# Substitutions in a nanobody modelled against an integrase SAM-like domain protein

The target was an integrase SAM-like N-terminal domain-containing protein from Gammaproteobacteria.

Target sequence: MITEKINKKPIIAEMREVMRRMNYAYKTENTYCDWVKRFIKFSGMKDRSELFEDSESKVETFLTDLTVRQNVAASTQNQAFNALVFLYKPKSKNRTTQPKKYQSKS

Starting nanobody, numbered sequentially along the chain: QVKLEESGGGLVQAGGSLRLSCAASGRSVRFMTIGWFRQTPGKERELVAAIQWIGGSTHYADSVKGRFTISRDNAKSTVYLQMNSLKPEDTAVYYCAAKSVVRDYDYWGPGTQVTVSS

The two are predicted to dock like this:
Amino acid sequence: MITEKINKKPIIAEMREVMRRMNYAYKTENTYCDWVKRFIKFSGMKDRSELFEDSESKVETFLTDLTVRQNVAASTQNQAFNALVFLYKPKSKNRTTQPKKYQSKS
Amino acid sequence: QVKLEESGGGLVQAGGSLRLSCAASGRSVRFMTIGWFRQTPGKERELVAAIQWIGGSTHYADSVKGRFTISRDNAKSTVYLQMNSLKPEDTAVYYCAAKSVVRDYDYWGPGTQVTVSS
């Protein structure tokens, strides 16, 4: 049994490290991290493993709150969506064979 | 679970137009990205166009920019691909696919054939 449960590093700190390694702009790093913090707080998650429990439902409930209750602009909805996609995307060192992916033009 | 059903494929002369439809049913398609892929025999599927349902952001492959337009109708839960100025090299099976924030493209329609004659 290899322990994957050593949660000494907060998810946000790890996310910043990954984004810096991938040369994301500082403003984009802060925006994505802010969205992920809001998602974690909204969903009441206290442990890292909870990201992988009922993930679809948690994301759906959060995005519904943004679009229905808060009525945020489309560009804001896109920012939140993209931050969460980044959060759940597998982190891989070998990017040269990744399938072509779409990106927002904004 | 999401079900995707394509329609609108067929035979068309070069320079013509077709409109593909992707009817989505099932839970919460609103929070998905719908992509159109195409595949010719012996080649991998390639992404042609995609639309994020939330926010409405779109993406196009370079080979179709200016000729194809992706759009959605929220009331009908349907995504459209308007294909104009069709070329023989656009001949392929076109697939509608869906991905969520958590999972990559996991839901696929059965495909619809588009054949562009010279």

All structures and effects described here came from comparing computed models, and none was measured.

## 1. F31M/I54E/G55E

Predicted binding of F31M/I54E/G55E was greatly reduced. In the parent sequence, F31 of CDR1 lay against target E60, L63 and T64. In CDR2, I54 contacted target L63, T67, Q77 and F81, and the G55 backbone hydrogen-bonded to target Q77. The mutant had no reliable binding mode. Two carboxylates may have been hard to accommodate beside this partly hydrophobic surface, although no substitution was isolated.

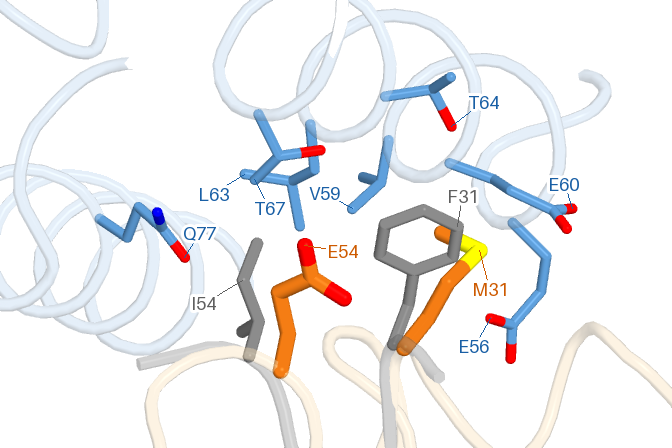
F31M and I54E overlaid on the parent's pose near target E60, L63, T64 and Q77, with old side chains gray, new ones orange and target residues blue. These views use one predicted model apiece and draw its polar contacts as dashes; the text counts only contacts that most of the models share.

## 2. R27Q/S57L/H59V

R27Q/S57L/H59V left predicted binding essentially unchanged. Glutamine at CDR1 position 27 gave up the salt bridge to target E60, and the binder also lost the S28 hydrogen bond to E60 and the I54 contact with L63. In CDR2, L57 only grazed target N78 and N82, and V59 target S104. The parent sequence was retained.

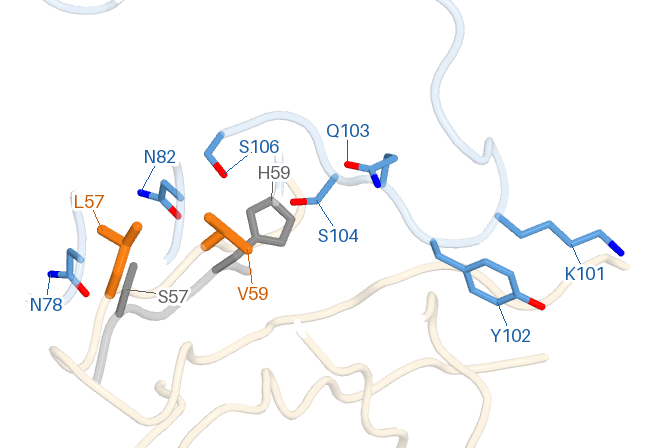
S57L and H59V with target N78, N82 and S104.

## 3. S100T

Predicted binding was about the same with S100T, in CDR3. Threonine kept the hydroxyl and its hydrogen bond to target E56, while adding packing against that residue. The binder shifted, bringing its F37 against target Y102 but losing its S28 bond to E60 and I54 contact with L63. Gains and losses may have cancelled.

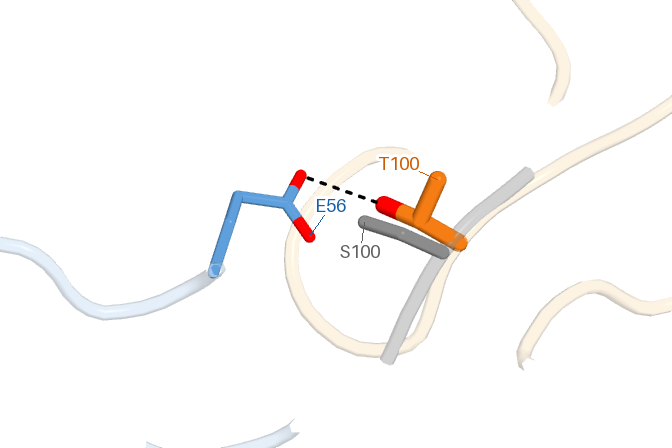
S100T beside target E56.

## 4. A50W/V102K/R103Y

A50W/V102K/R103Y was expected to be a much weaker binder and could not be placed dependably. In the parent's CDR3, V102 rested against target S55, E56 and Y88, and R103 formed a salt bridge with E56; A50 of CDR2 made no persistent contact. Charging a packed position, removing the ion pair or inserting a bulky tryptophan could each have been responsible.

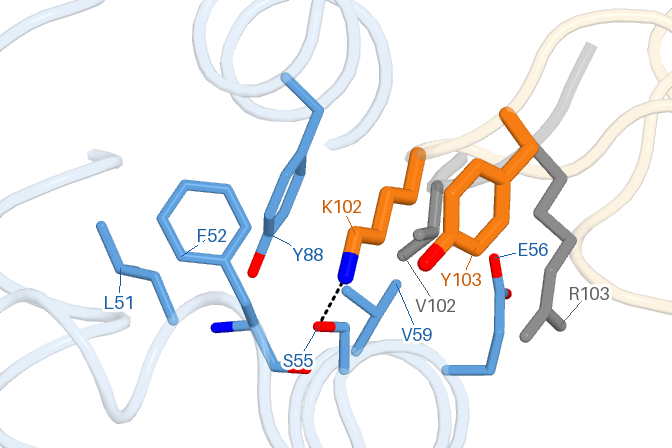
V102K and R103Y near target S55, E56 and Y88.

## 5. Y105Q

The Y105Q mutant was predicted to bind far worse. Binder Y105, in CDR3, had no lasting contact with the target, yet its replacement left the binding mode uncertain. Direct contacts did not explain this; the aromatic ring may have supported the loop's shape.

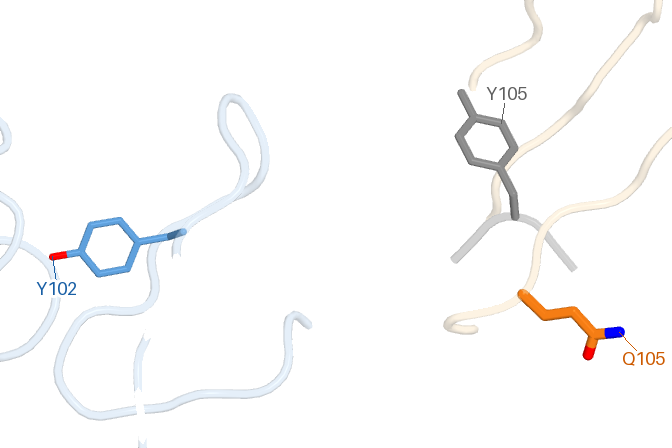
Y105Q with target Y102.

## 6. G55T/V102N/R103Y

G55T/V102N/R103Y sharply reduced predicted binding, and no credible complex emerged. Threonine replaced the binder glycine bonded to target Q77, asparagine made the contact point for target Y88 polar, and tyrosine removed the charge facing target E56. Their effects could not be separated.

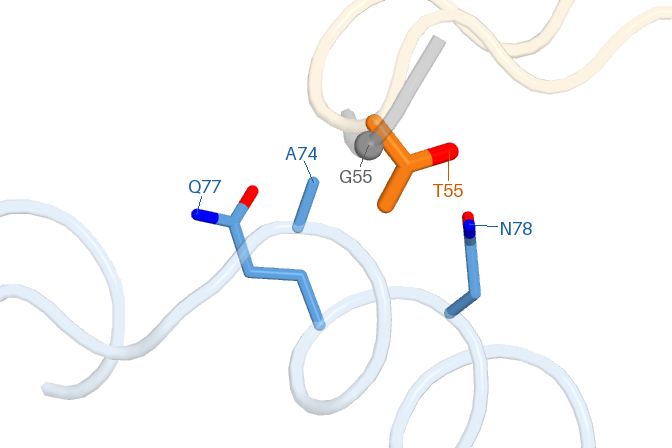
G55T overlaid on the parent's pose, near target A74, Q77 and N78.

## 7. R27K

R27K improved predicted binding and became the parent sequence. Lysine kept the positive charge in CDR1 but made no consistent target contact, so the salt bridge to E60 disappeared. Binder F31 also lost contact with target T64. These losses did not explain the gain, but they suggested that the salt bridge was dispensable.

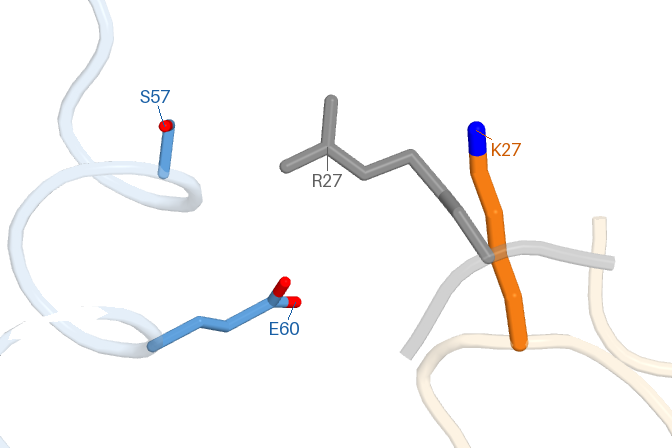
R27K near target S57 and E60.

## 8. Q52I

Q52I, in CDR2, had little effect on predicted binding and was not kept. Isoleucine preserved packing against target F81 but could not form glutamine's hydrogen bond to N78. Binder I54 gained contact with F81, while binder R30 lost a hydrogen bond to target T64. Nonpolar contact may have offset the polar losses.

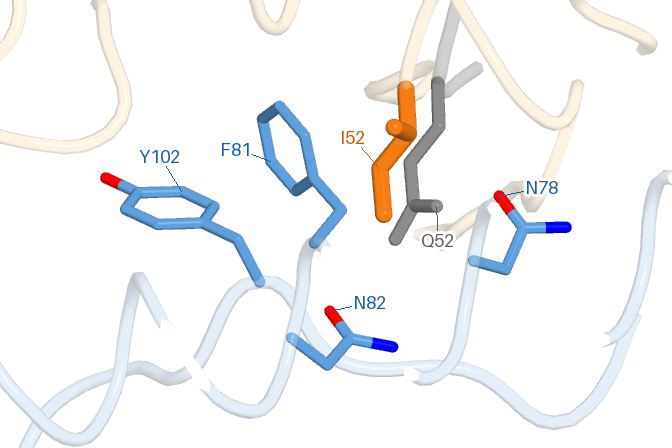
Q52I with target N78, F81 and N82.

## 9. I54M

Predicted binding was unchanged by I54M. Methionine still met target L63 and Q77, though not T67. This CDR2 position appeared to accept either a branched or a flexible hydrophobic side chain, and the parent sequence stayed in place.

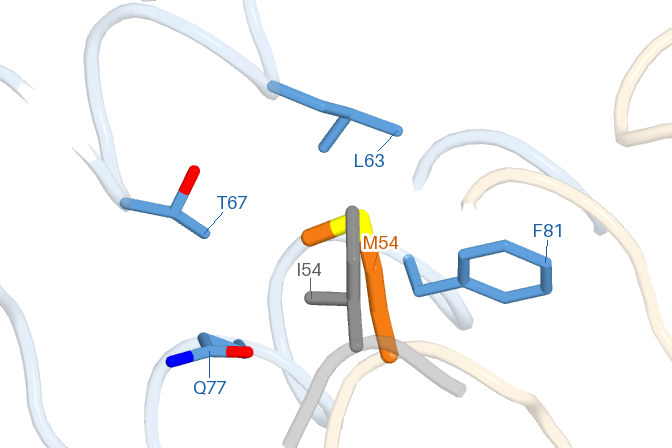
I54M among target L63, T67, Q77 and F81.

## 10. F31I/G56S/S57V

F31I/G56S/S57V was predicted to bind much worse. Binder I31 added target V59 to its contacts with E60 and L63, but in CDR2, S56 lost glycine's marginal contact with target N78, and V57 only brushed that residue. The binder moved, losing hydrogen bonds from R30 to target T64 and from G55 to N78, along with I54 packing against T67. A disturbed CDR2 turn was one plausible cause.

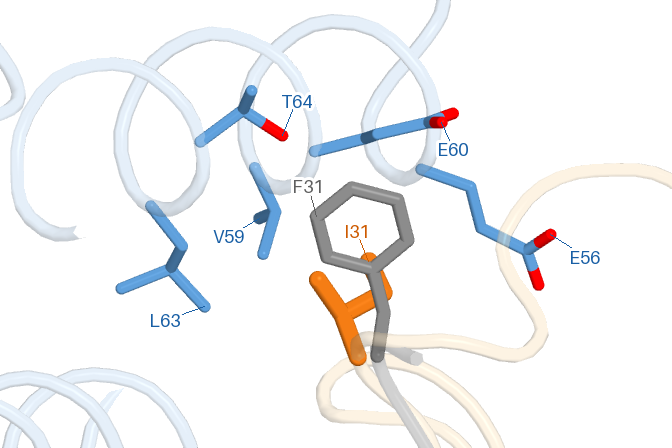
F31I near target V59, E60 and L63.

## 11. Q52R/S100T/D104G

Q52R/S100T/D104G was expected to be a weaker binder. R52 kept its contacts with target N78 and F81 and added a hydrogen bond to N82, while T100 bonded to and leaned against target E56. Neither aspartate nor glycine at CDR3 position 104 engaged the target steadily. The loss of the binder's G55 backbone bond to N78, or a looser CDR3, may have outweighed the added contacts.

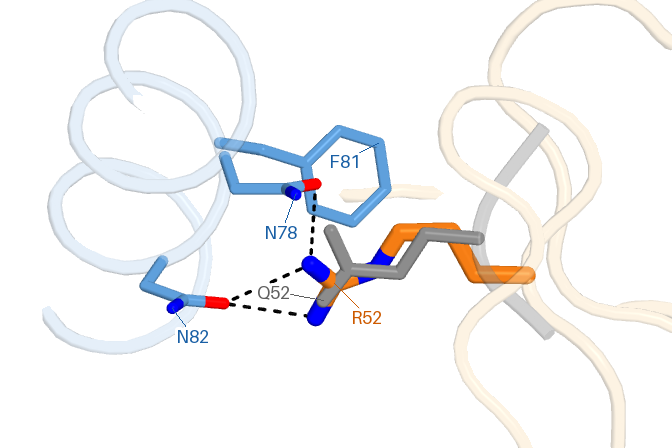
Q52R with target N78, F81 and N82.

## 12. S57N

S57N reduced predicted binding. Serine had nestled against target N78, whereas asparagine scarcely reached it. Binder F31 regained target T64, but the hydrogen bonds from binder R30 to T64 and G55 to N78 were lost. With these CDR2 neighbors, the larger side chain apparently fitted less well.

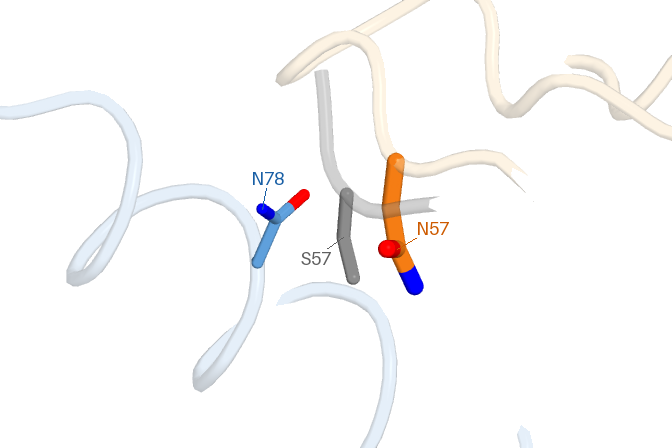
S57N beside target N78.

## 13. I54P

The I54P mutant was predicted to bind worse. Proline contacted target F81 in place of L63, T67 and Q77, and the binder shifted, losing its R30 bond to target T64. The short, rigid ring probably could not span the surface reached by isoleucine or methionine.

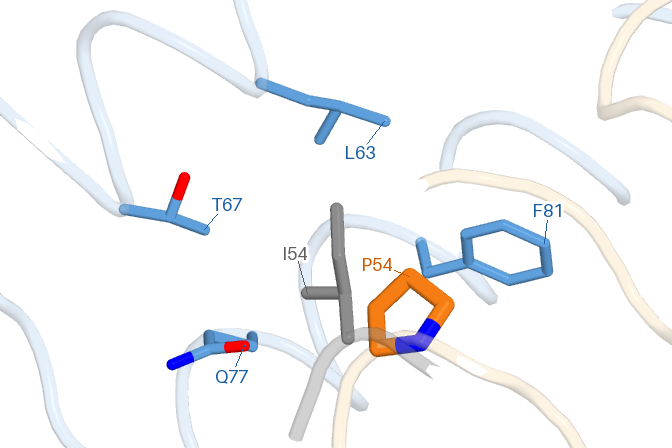
I54P with target L63, T67, Q77 and F81.

## 14. S28A

With S28A, predicted binding was essentially unchanged. Removing this CDR1 hydroxyl eliminated a hydrogen bond to target E60 and left only a glancing contact. The bond seemed to contribute little, perhaps because water could replace it. The substitution was not retained.

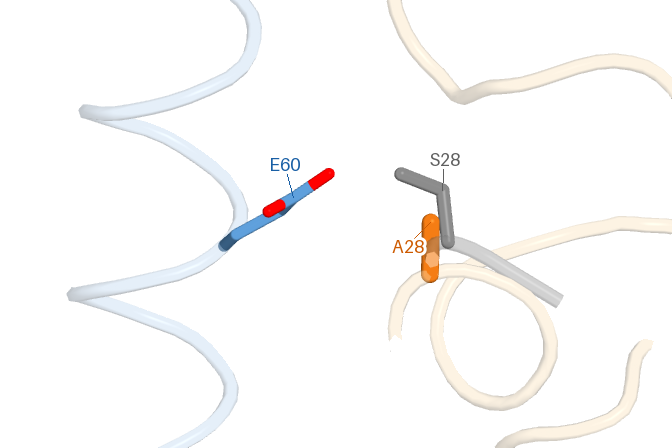
S28A beside target E60.

## 15. F31Y/S57T/S100I

Predicted binding fell steeply for F31Y/S57T/S100I, which had no well-defined placement. The substitutions added a hydroxyl to the binder ring facing target E60 and L63, branched the side chain beside target N78, and removed the hydroxyl bonded to target E56. Isoleucine could not preserve that bond as threonine had, but its share of the loss was unknown.

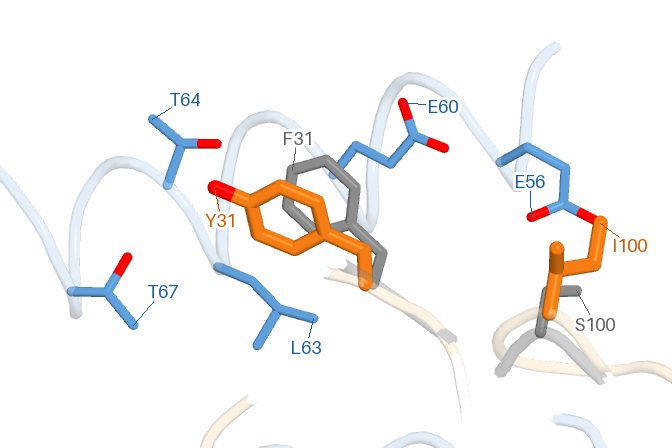
F31Y and S100I overlaid on the parent's pose, near target E56, E60 and L63.

## 16. S28N/I54Q/G55H

S28N/I54Q/G55H was expected to be a far weaker binder, and its position on the target was unresolved. Besides altering the CDR1 serine bonded to target E60, it put a polar amide at the hydrophobic contact with L63 and a bulky ring on the glycine bonded to target Q77 and N78. Since binder position 28 had tolerated alanine, the CDR2 substitutions were the likelier causes.

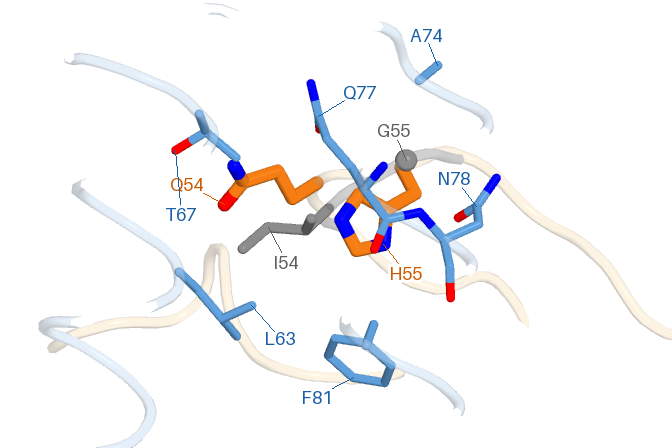
G55H and I54Q overlaid on the parent's pose, near target L63, Q77, N78 and F81.

## 17. Q52I/I54M/S57N

Q52I/I54M/S57N was predicted to bind better and became the parent sequence. Binder I52 lay against target F81, M54 against L63 and Q77, and N57 against N78. The binder shifted and lost the hydrogen bonds made by Q52 and R30, but its G56 backbone gained one to target N78.

Individually, Q52I and I54M had been neutral and S57N unfavorable. The gain therefore belonged to the combination, which may have reseated CDR2 around target N78.

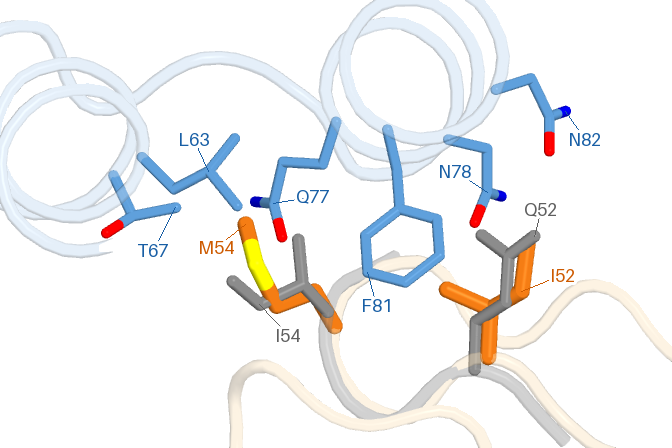
I54M and Q52I with target L63, Q77, N78 and F81.

## 18. G55A

G55A greatly reduced predicted binding. Alanine touched target N78, but the backbone hydrogen bonds to it from binder positions 55 and 56 were both lost, as was the N57 contact. The turn probably needed glycine's small size or backbone freedom, consistent with the poor predictions for mutants carrying glutamate, threonine or histidine here.

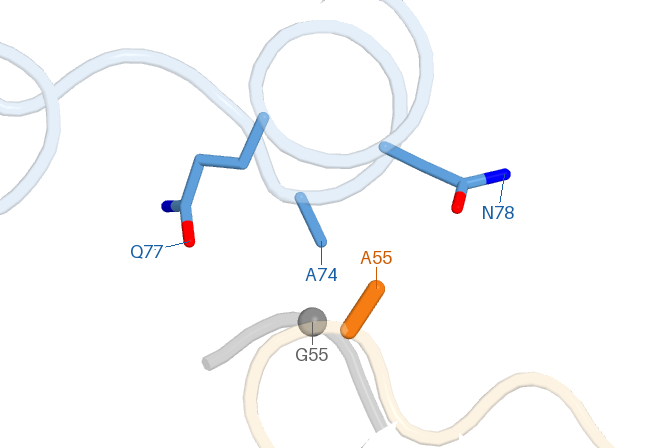
G55A near target A74, Q77 and N78.

## 19. M32I/I52T/N57S

M32I/I52T/N57S was predicted to bind much worse. In CDR1, I32 only skimmed target F81, as methionine had, while T52 kept a more polar contact with that ring. Binder S57 left target N78 and grazed N82. The binder shifted, bringing its W108 against target Y102 but losing the G56 backbone bond to N78. Weakened contact around N78 may again have mattered, though no substitution was isolated.

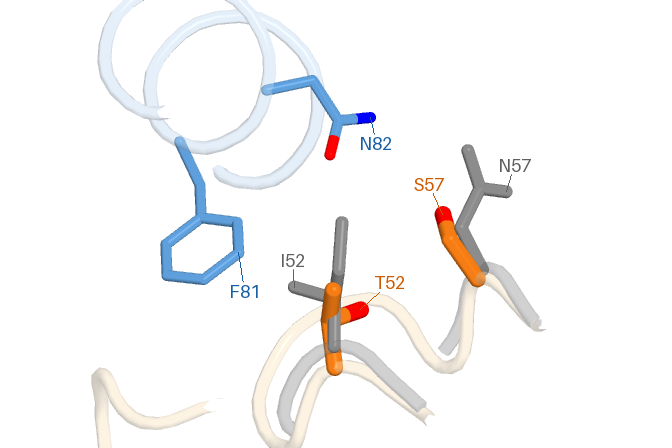
I52T and N57S near target F81 and N82, with the old binder overlaid on the new pose.

## What the predictions favor

The best design carried R27K/Q52I/I54M/S57N. It was predicted to bind better than the starting nanobody, and its modelled interface was moderately confident.

Final sequence: QVKLEESGGGLVQAGGSLRLSCAASGKSVRFMTIGWFRQTPGKERELVAAIIWMGGNTHYADSVKGRFTISRDNAKSTVYLQMNSLKPEDTAVYYCAAKSVVRDYDYWGPGTQVTVSS

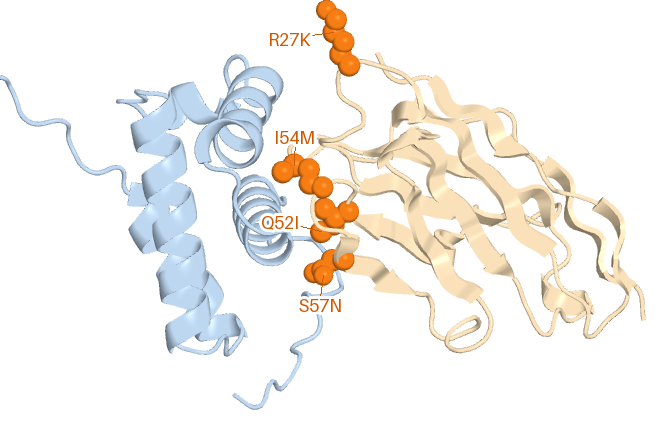
The final complex, with the target pale blue, the binder pale orange and side chains that differ from the start as orange spheres.

The predictions favor hydrophobic coverage of the target's helical face. Binder F31 covered target E60, L63 and T64, I52 met F81, and M54 met L63 and Q77. In CDR3, V101 contacted target V59, F81, L84 and V85, and V102 contacted S55, E56 and Y88, although neither valine was tested alone.

Among polar contacts, they favor a CDR2 turn that presents the backbones of G55 and G56 to target N78, with N57 alongside when accompanied by I52 and M54. Serine or threonine at binder position 100 supplied a hydroxyl for target E56. Polar bonds to target E60 appeared dispensable, and lysine was preferred to arginine at binder position 27.

The predictions argue against any side chain at binder position 55, proline at 54, and glutamine in place of Y105. More tentatively, because the evidence came from combined substitutions, they disfavor polar or charged residues at binder positions 54 and 102 and the loss of R103.